Side-chain swaps in a minibinder against an EthD family reductase

The target was an EthD family reductase from Halobacteria.

Target sequence: MTKLAITLRRREGTSFEEFREYYREEHAPLAADLPGLERYAVSFPSDPESASYDALAELYFPDGETMAAAFDSDLGREVTTDAETFADMDAAERVVLEEDVVVD

Starting binder sequence: SELYERAMRILRENKGKPFTEEQIELVIEYLHDRFRKFPFYPDFSDEEIDELGREIIEAVEKADEELLEKVAKKYGPGIPGLAYRVRKIIRQ

Computed backbone of the complex, before any changes:
Amino acid sequence: MTKLAITLRRREGTSFEEFREYYREEHAPLAADLPGLERYAVSFPSDPESASYDALAELYFPDGETMAAAFDSDLGREVTTDAETFADMDAAERVVLEEDVVVD
Amino acid sequence: SELYERAMRILRENKGKPFTEEQIELVIEYLHDRFRKFPFYPDFSDEEIDELGREIIEAVEKADEELLEKVAKKYGPGIPGLAYRVRKIIRQ
């Protein structure tokens, strides 16, 4: 199981509420259809004023090859383009992880 | 959202069939709501949003992927998620 974690920040000049609503209503439903995606969660800080980022995206794929194919798909390109409209992608931090579940 | 779910249902139900006036109004209302709600979309006029809605409806009515691709080219990257959702309906 391969996990992609992304920290995201809103674009300068936009509010946390605008960012969160767009993410929930427009972006996440689009990304939820990524081919091979097995689990997907988006988390937002409880206190955005003190947080170092505005959202954490966690996407689960069977393996790294499936993940790469998902982002190379037509939908994967649309998801990436959509992210650029509302998030500061230069500030985004991505990491590919192998997750050990300690308590389920 | 409820308006989104209703709009998507109308598009699915009318694949290859004429839309009623009420159905047209709801789909176009959904598009206006998206453009009003978020600052991230292109700064289209109300008339441009209406035209977009009518062009999407025509593509669904005719089940015509070529018309949808023309709509996507005309309006550019401003609505990639909407084009994808409509394309999925037509291809089913």

All structures and outcomes here were computed, not measured, with each effect judged by comparing predicted interfaces.

1. The first round made the swaps Y30F and A83S in the starting binder. Y30, in helix 2, only grazed target E26, and A83, in helix 5, had no consistent target contact. The variant roughly tied in silico, so the start remained the incumbent. Neither new residue engaged the target, and binder P80 lost contact with target E78. Both positions were probably too peripheral for such modest changes to matter.

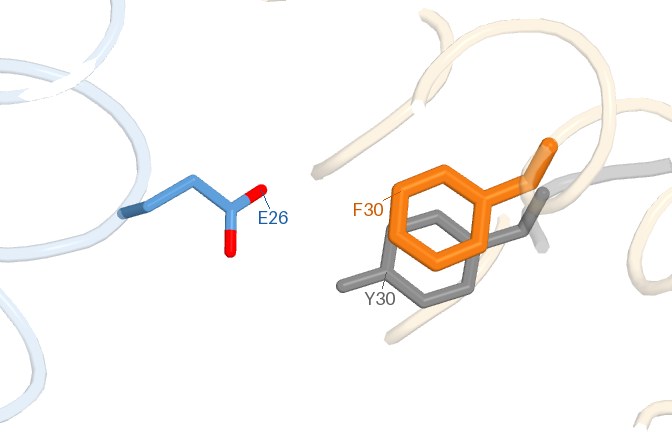
Y30F near target E26, with the old side chain in gray, the new one in orange and target residues in blue. Only one of the repeated predictions is pictured each time, with dashes for its possible hydrogen bonds; a bond that most other predictions lack is treated as absent in the text.

2. F38V and Y41F changed a binder loop, where F38 lay against target E21, Y22 and E26, and Y41 touched target Y22 and hydrogen-bonded to E26. The pair underperformed badly in silico and was dropped. No reliable binding mode emerged, so the lost ring, the lost hydroxyl or both could have been responsible.

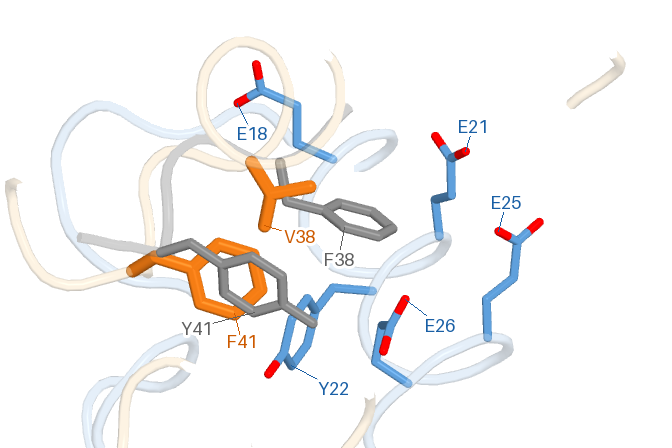
F38V and Y41F beside target E21, Y22 and E26.

3. Next, F38N replaced the same loop ring, while Y84W replaced a helix 5 tyrosine resting on target L30, D33 and L75. In silico, the incumbent outperformed this variant by a wide margin. The complex could not be modelled with confidence. A small polar amide may have been a poor substitute for phenylalanine, or tryptophan may have crowded its site.

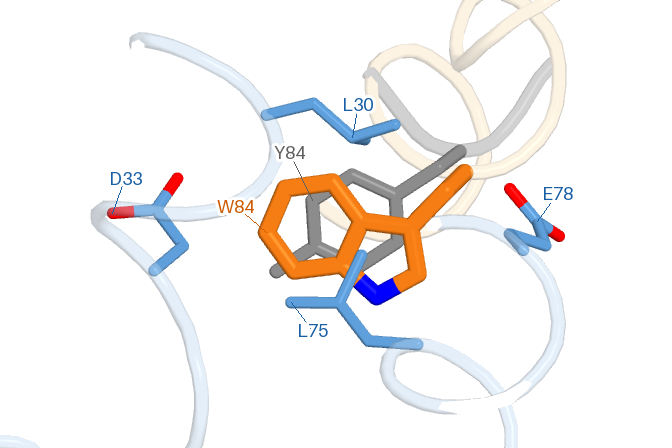
Y84W among target L30, D33, L75 and E78.

4. K37R was paired with F38H. Binder K37 had leaned on target E21 and formed a salt bridge with E25, right beside the F38 site. The result underperformed heavily in silico and was set aside. Its placement was uncertain. Since arginine retained the positive charge, the more polar histidine ring seemed the likelier cause, though the swaps were not separated.

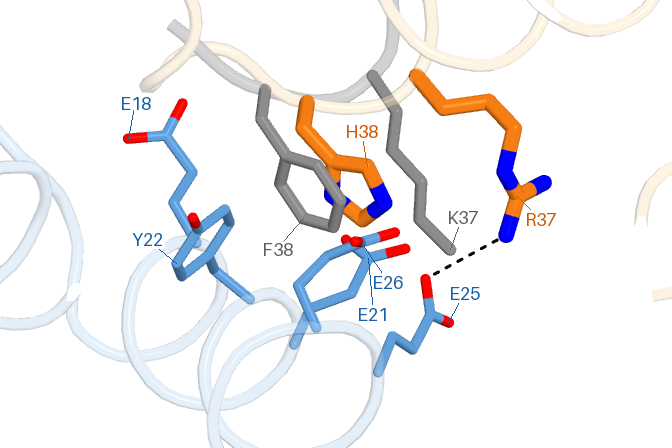
K37R and F38H near target E21, Y22, E25 and E26.

5. F38H appeared again, now with R34H, which replaced a helix 2 arginine salt-bridged to target E26. This variant also far underperformed the incumbent in silico, with no dependable pose. Histidine is shorter than arginine and mostly neutral, so it would be expected to pair less well with glutamate, adding to any cost at position 38.

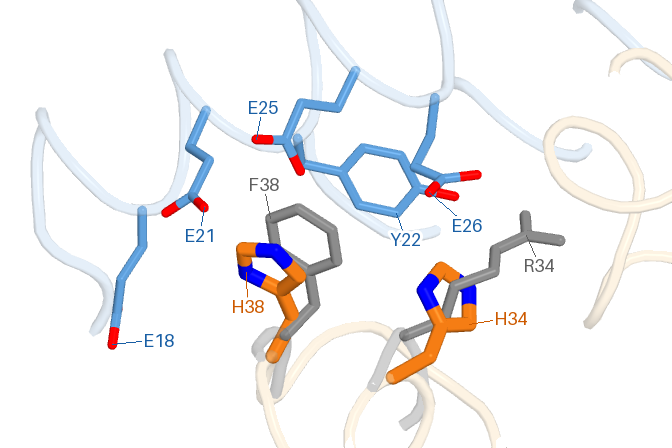
R34H and F38H with target E21, Y22 and E26.

6. R34N and P77F altered that same arginine and a binder loop proline that touched target T81. The variant underperformed in silico, and the incumbent stayed. Its contacts could not be trusted, but losing the charge facing target E26 and replacing a rigid proline with a bulky residue were both plausible costs.

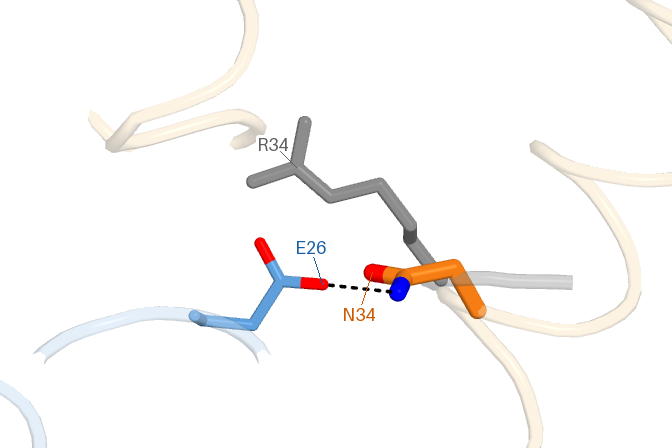
R34N opposite target E26.

7. This round combined F38L with F40Y. Binder F38 sat over target E21, Y22 and E26, while F40 nestled among target T14, E18, Y22, T85 and F86. The pair underperformed severely in silico and was discarded. No clear docking was predicted. Leucine may have lacked the flat face needed at 38, or the site around 40 may have had no room for a hydroxyl.

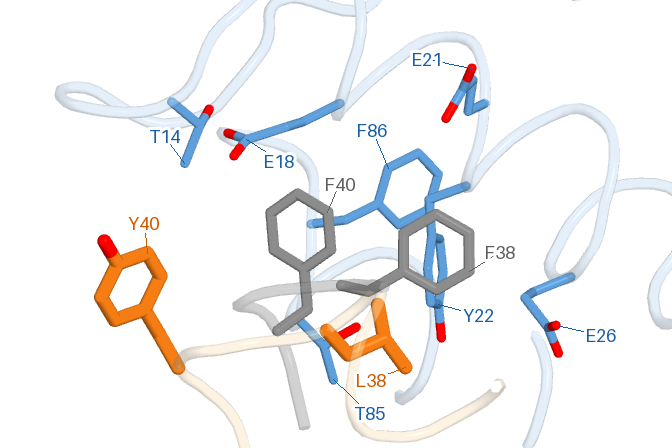
F38L and F40Y laid onto the earlier design's pose, with target residues including E18, Y22, T85 and F86.

8. F38K put a charge in place of the ring beside target Y22, and R85I replaced a helix 5 arginine that brushed target E26 and P29. The incumbent greatly outperformed the variant in silico. With the pose unresolved, one tentative reading was that position 38 needed nonpolar bulk more than positive charge, despite the target glutamates around it. R85I could also have contributed.

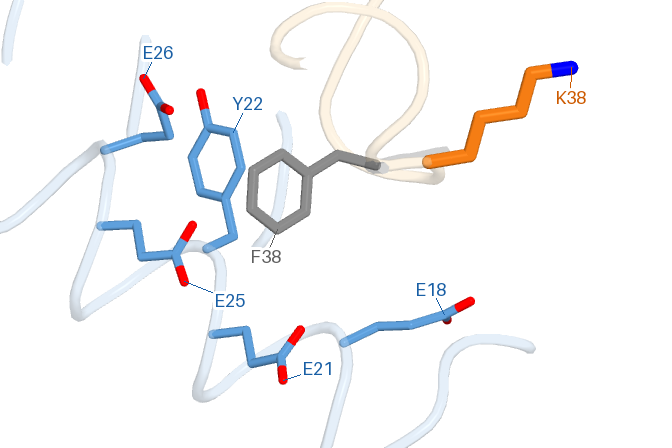
F38K superimposed on the earlier design's pose, near target E21, Y22 and E26.

9. R34A removed the side chain bridging to target E26, and F38W enlarged the ring against target E21, Y22 and E26. This combination underperformed sharply in silico and was not kept. It gave no trustworthy complex, so an oversized ring could not be distinguished from a missing salt bridge as the cause.

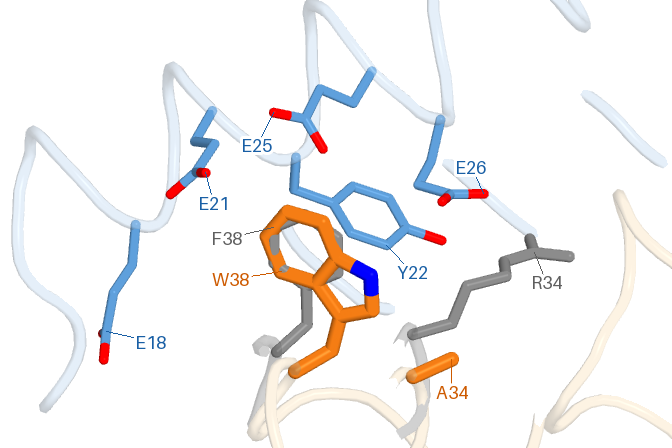
R34A and F38W alongside target E21, Y22 and E26.

10. Y41L came with R87D. Binder Y41 had contacted target Y22 and hydrogen-bonded to E26, and R87, in helix 5, had formed a salt bridge with target E78. The variant outperformed the start in silico and became the incumbent. L41 only skimmed target Y22 and T85, and D87 had no lasting partner. Binder F40 lost contact with target E18, as did P80 with target E78, but binder S1 and Y4 gained hydrogen bonds to target E25. The local contacts did not explain the gain; perhaps a small shift brought the binder's N-terminus into play.

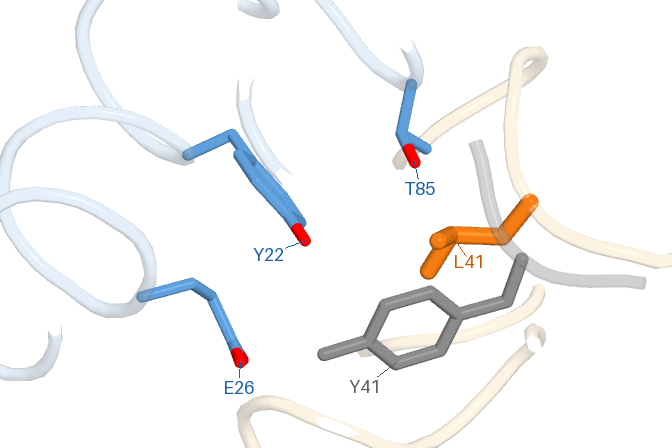
Y41L near target Y22, E26 and T85.

11. P80I and Y84H were both made in helix 5 of the new incumbent. P80 scarcely reached target E78, while Y84 lay against target L30, D33 and L75 and hydrogen-bonded to D33. In silico the pair outperformed the incumbent by a large margin, and both swaps were carried forward. I80 fitted against target L30, E78 and T81, and H84 kept the tyrosine's contacts. Binder P77 touched target T81 again, while Y4 lost its hydrogen bond. Added hydrophobic contact from isoleucine was a plausible reason, although neither swap was tested alone.

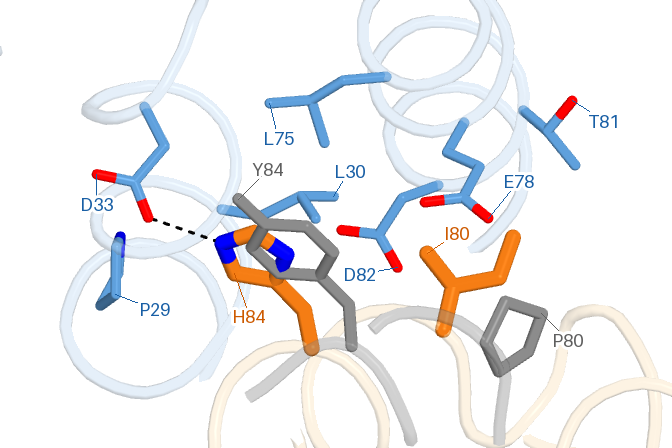
P80I and Y84H facing target L30, D33, L75, E78 and T81.

12. Y4S and F38Q replaced two binder rings: Y4, in helix 1, rested on target E25, and F38 on target E21 and Y22. The variant underperformed markedly in silico, leaving the incumbent in place. S4 hardly reached E25, and Q38 retained only Y22. Binder F40 picked up target F19, but K37 lost its salt bridge to target E25 and P77 left target T81. Removing both rings probably loosened the surrounding fit.

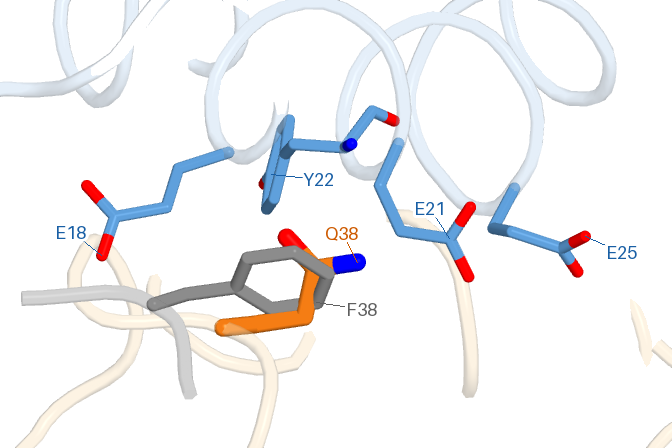
F38Q beside target E18, E21, Y22 and E25.

13. Y4R and R34N changed the tyrosine on target E25 and the arginine that lay along target E26 and paired with its charge. The incumbent far outperformed this design in silico. No convincing pose was found. As in round 6, losing the R34 salt bridge was a reasonable suspect, and a new arginine at position 4 evidently did not rescue the design.

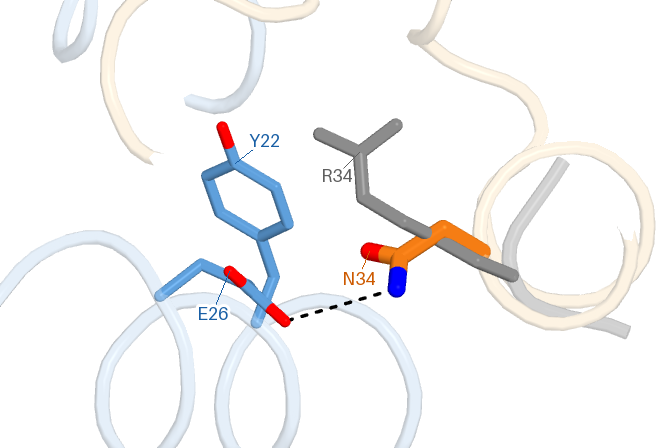
R34N near target Y22 and E26.

14. Y4N shortened the residue on target E25, and F38Y added a hydroxyl to the ring on target E21 and Y22. Together they underperformed strongly in silico and were rejected. Y38 kept both partners, but N4 made only glancing contact with target E25 and E26. Binder Y30, R34 and L41 gained contacts around target Y22 and E26, while K37 lost its bridge to target E25 and I80 left target L30 and T81. That pattern suggested the binder had shifted at the expense of helix 5.

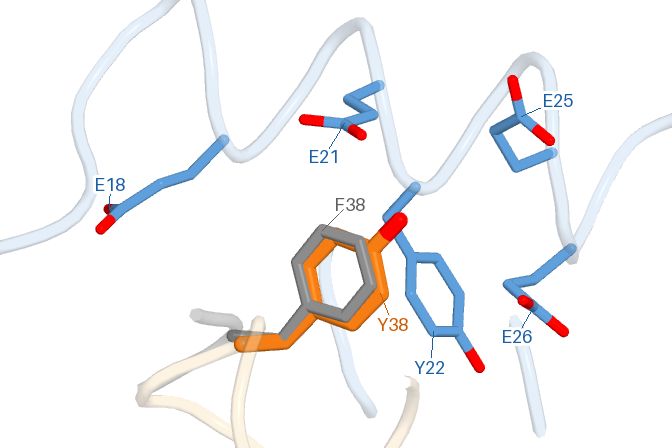
F38Y among target E21, Y22, E25 and E26.

15. P39S replaced a loop proline touching target E18, and D87R restored the starting arginine where aspartate had no stable contact. This variant outperformed the incumbent in silico and took its place. S39 hydrogen-bonded to target E18 through both backbone and side chain, whereas R87 only grazed target E78. Binder Y4 regained its hydrogen bond to the target E25 backbone, F38 reached target E18 and I80 reached target D82, though F40 lost target T14. Serine offers a backbone NH and a hydroxyl that proline lacks, which probably helped, but removing a negative charge near an acidic surface may have mattered too.

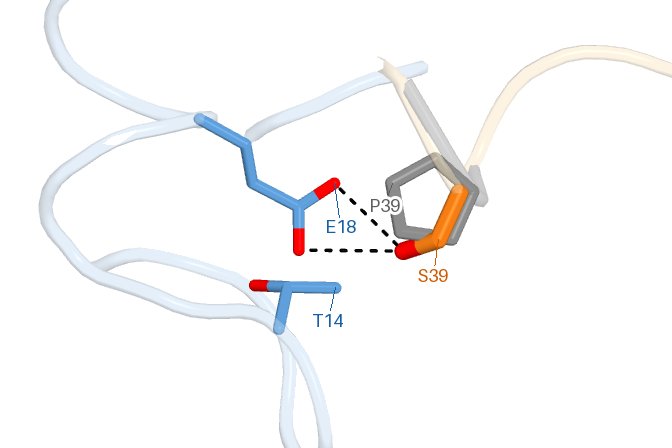
P39S beside target T14 and E18.

16. F38M and F40M replaced both phenylalanines flanking S39. F38 had contacted target E18, E21 and Y22, and F40 target E18, Y22, T85 and F86. The double swap underperformed in silico and was not adopted. The methionines kept all those partners, but binder K37 lost its bridge to target E25 and R85 no longer lay against target E26. Flexible hydrophobic chains may have filled the sites while positioning the binder less precisely than rings.

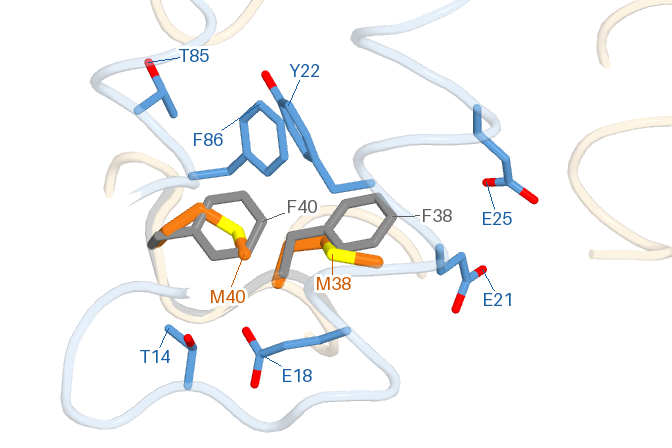
F38M and F40M against target E18, E21, Y22, T85 and F86.

17. K37R was combined with I80T. Binder K37 had touched target E21 and formed salt bridges with E21 and E25, and I80 had spanned target L30, E78, T81 and D82. The incumbent outperformed the result in silico. R37 preserved both bridges but no longer nestled against E21, and T80 kept only L30 and E78. The smaller, more polar threonine seemed the likelier cost.

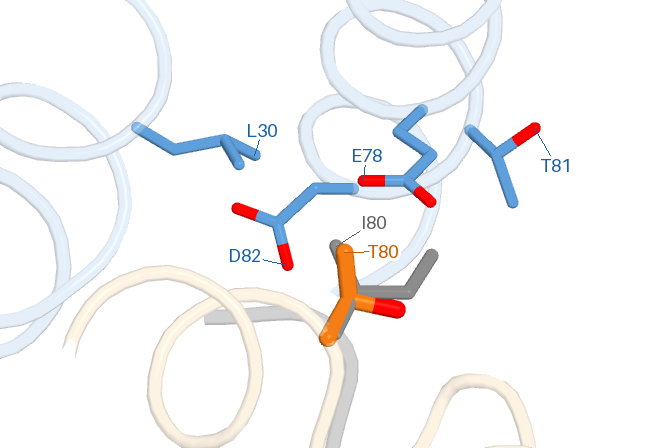
I80T with target L30, E78, T81 and D82.

18. L41R and I80Q replaced the leucine lightly touching target Y22 and T85 and that same isoleucine. The variant underperformed by a wide margin in silico, so the incumbent stood. R41 lay against target Y22, hydrogen-bonded to it and bridged to E26, while Q80 held only target E78 and T81. Binder F40 regained target T14, but Y4 lost its hydrogen bond and R85 its close fit against target E26. The new polar contacts apparently could not offset lost hydrophobic contact at 80, or R41 itself disturbed its neighbours.

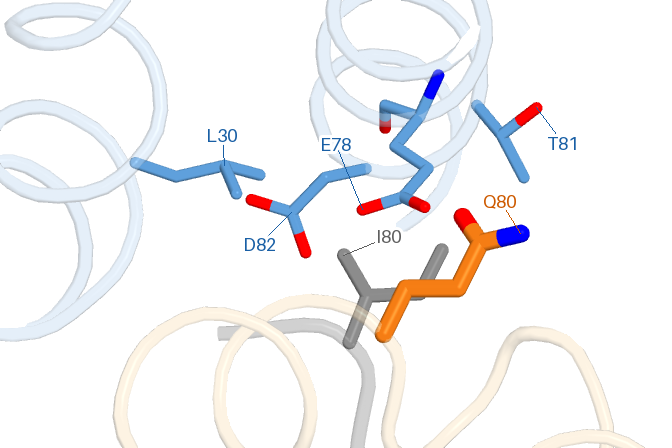
I80Q facing target L30, E78, T81 and D82.

The best design overall came from round 15. It differed from the start by P39S, Y41L, P80I and Y84H, far outperformed it in silico and had a confidently predicted interface.

Final binder sequence: SELYERAMRILRENKGKPFTEEQIELVIEYLHDRFRKFSFLPDFSDEEIDELGREIIEAVEKADEELLEKVAKKYGPGIIGLAHRVRKIIRQ

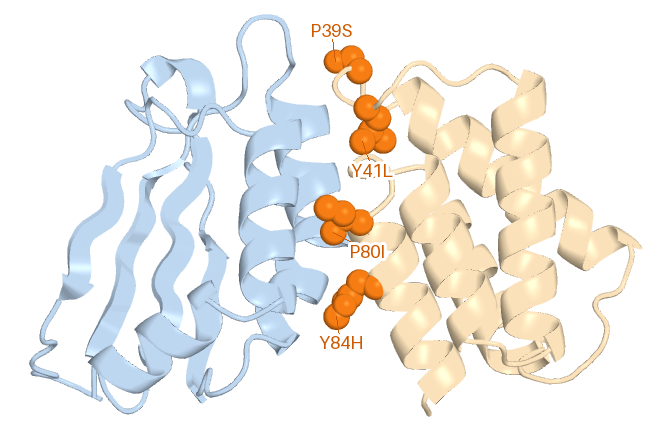
The whole final complex, with the target in pale blue, the binder in pale orange and side chains that differ from the start as orange spheres.

The predictions favored a binder that met this acidic surface with hydrophobic anchors flanked by positive charges and hydrogen-bond donors. In the binder loop, that meant phenylalanines at 38 and 40 around target Y22, a serine at 39 donating to target E18, and leucine at 41. In helix 5, it meant a branched nonpolar residue at 80 reaching target L30 and T81, and a ring at 84 that covered target L30 and L75 while hydrogen-bonding to D33. Binder R34 and R85 paired with target E26, K37 with target E21 and E25, and K88 with target D33, while binder S1 and Y4 held target E25.

The predictions disfavored every variant that replaced binder F38, with the double methionine costing least, as well as those that removed F40, R34 or Y4 or put a polar residue at 80. Because all swaps came in pairs, these position-by-position preferences remained inferences, with the case for keeping F38 the best supported.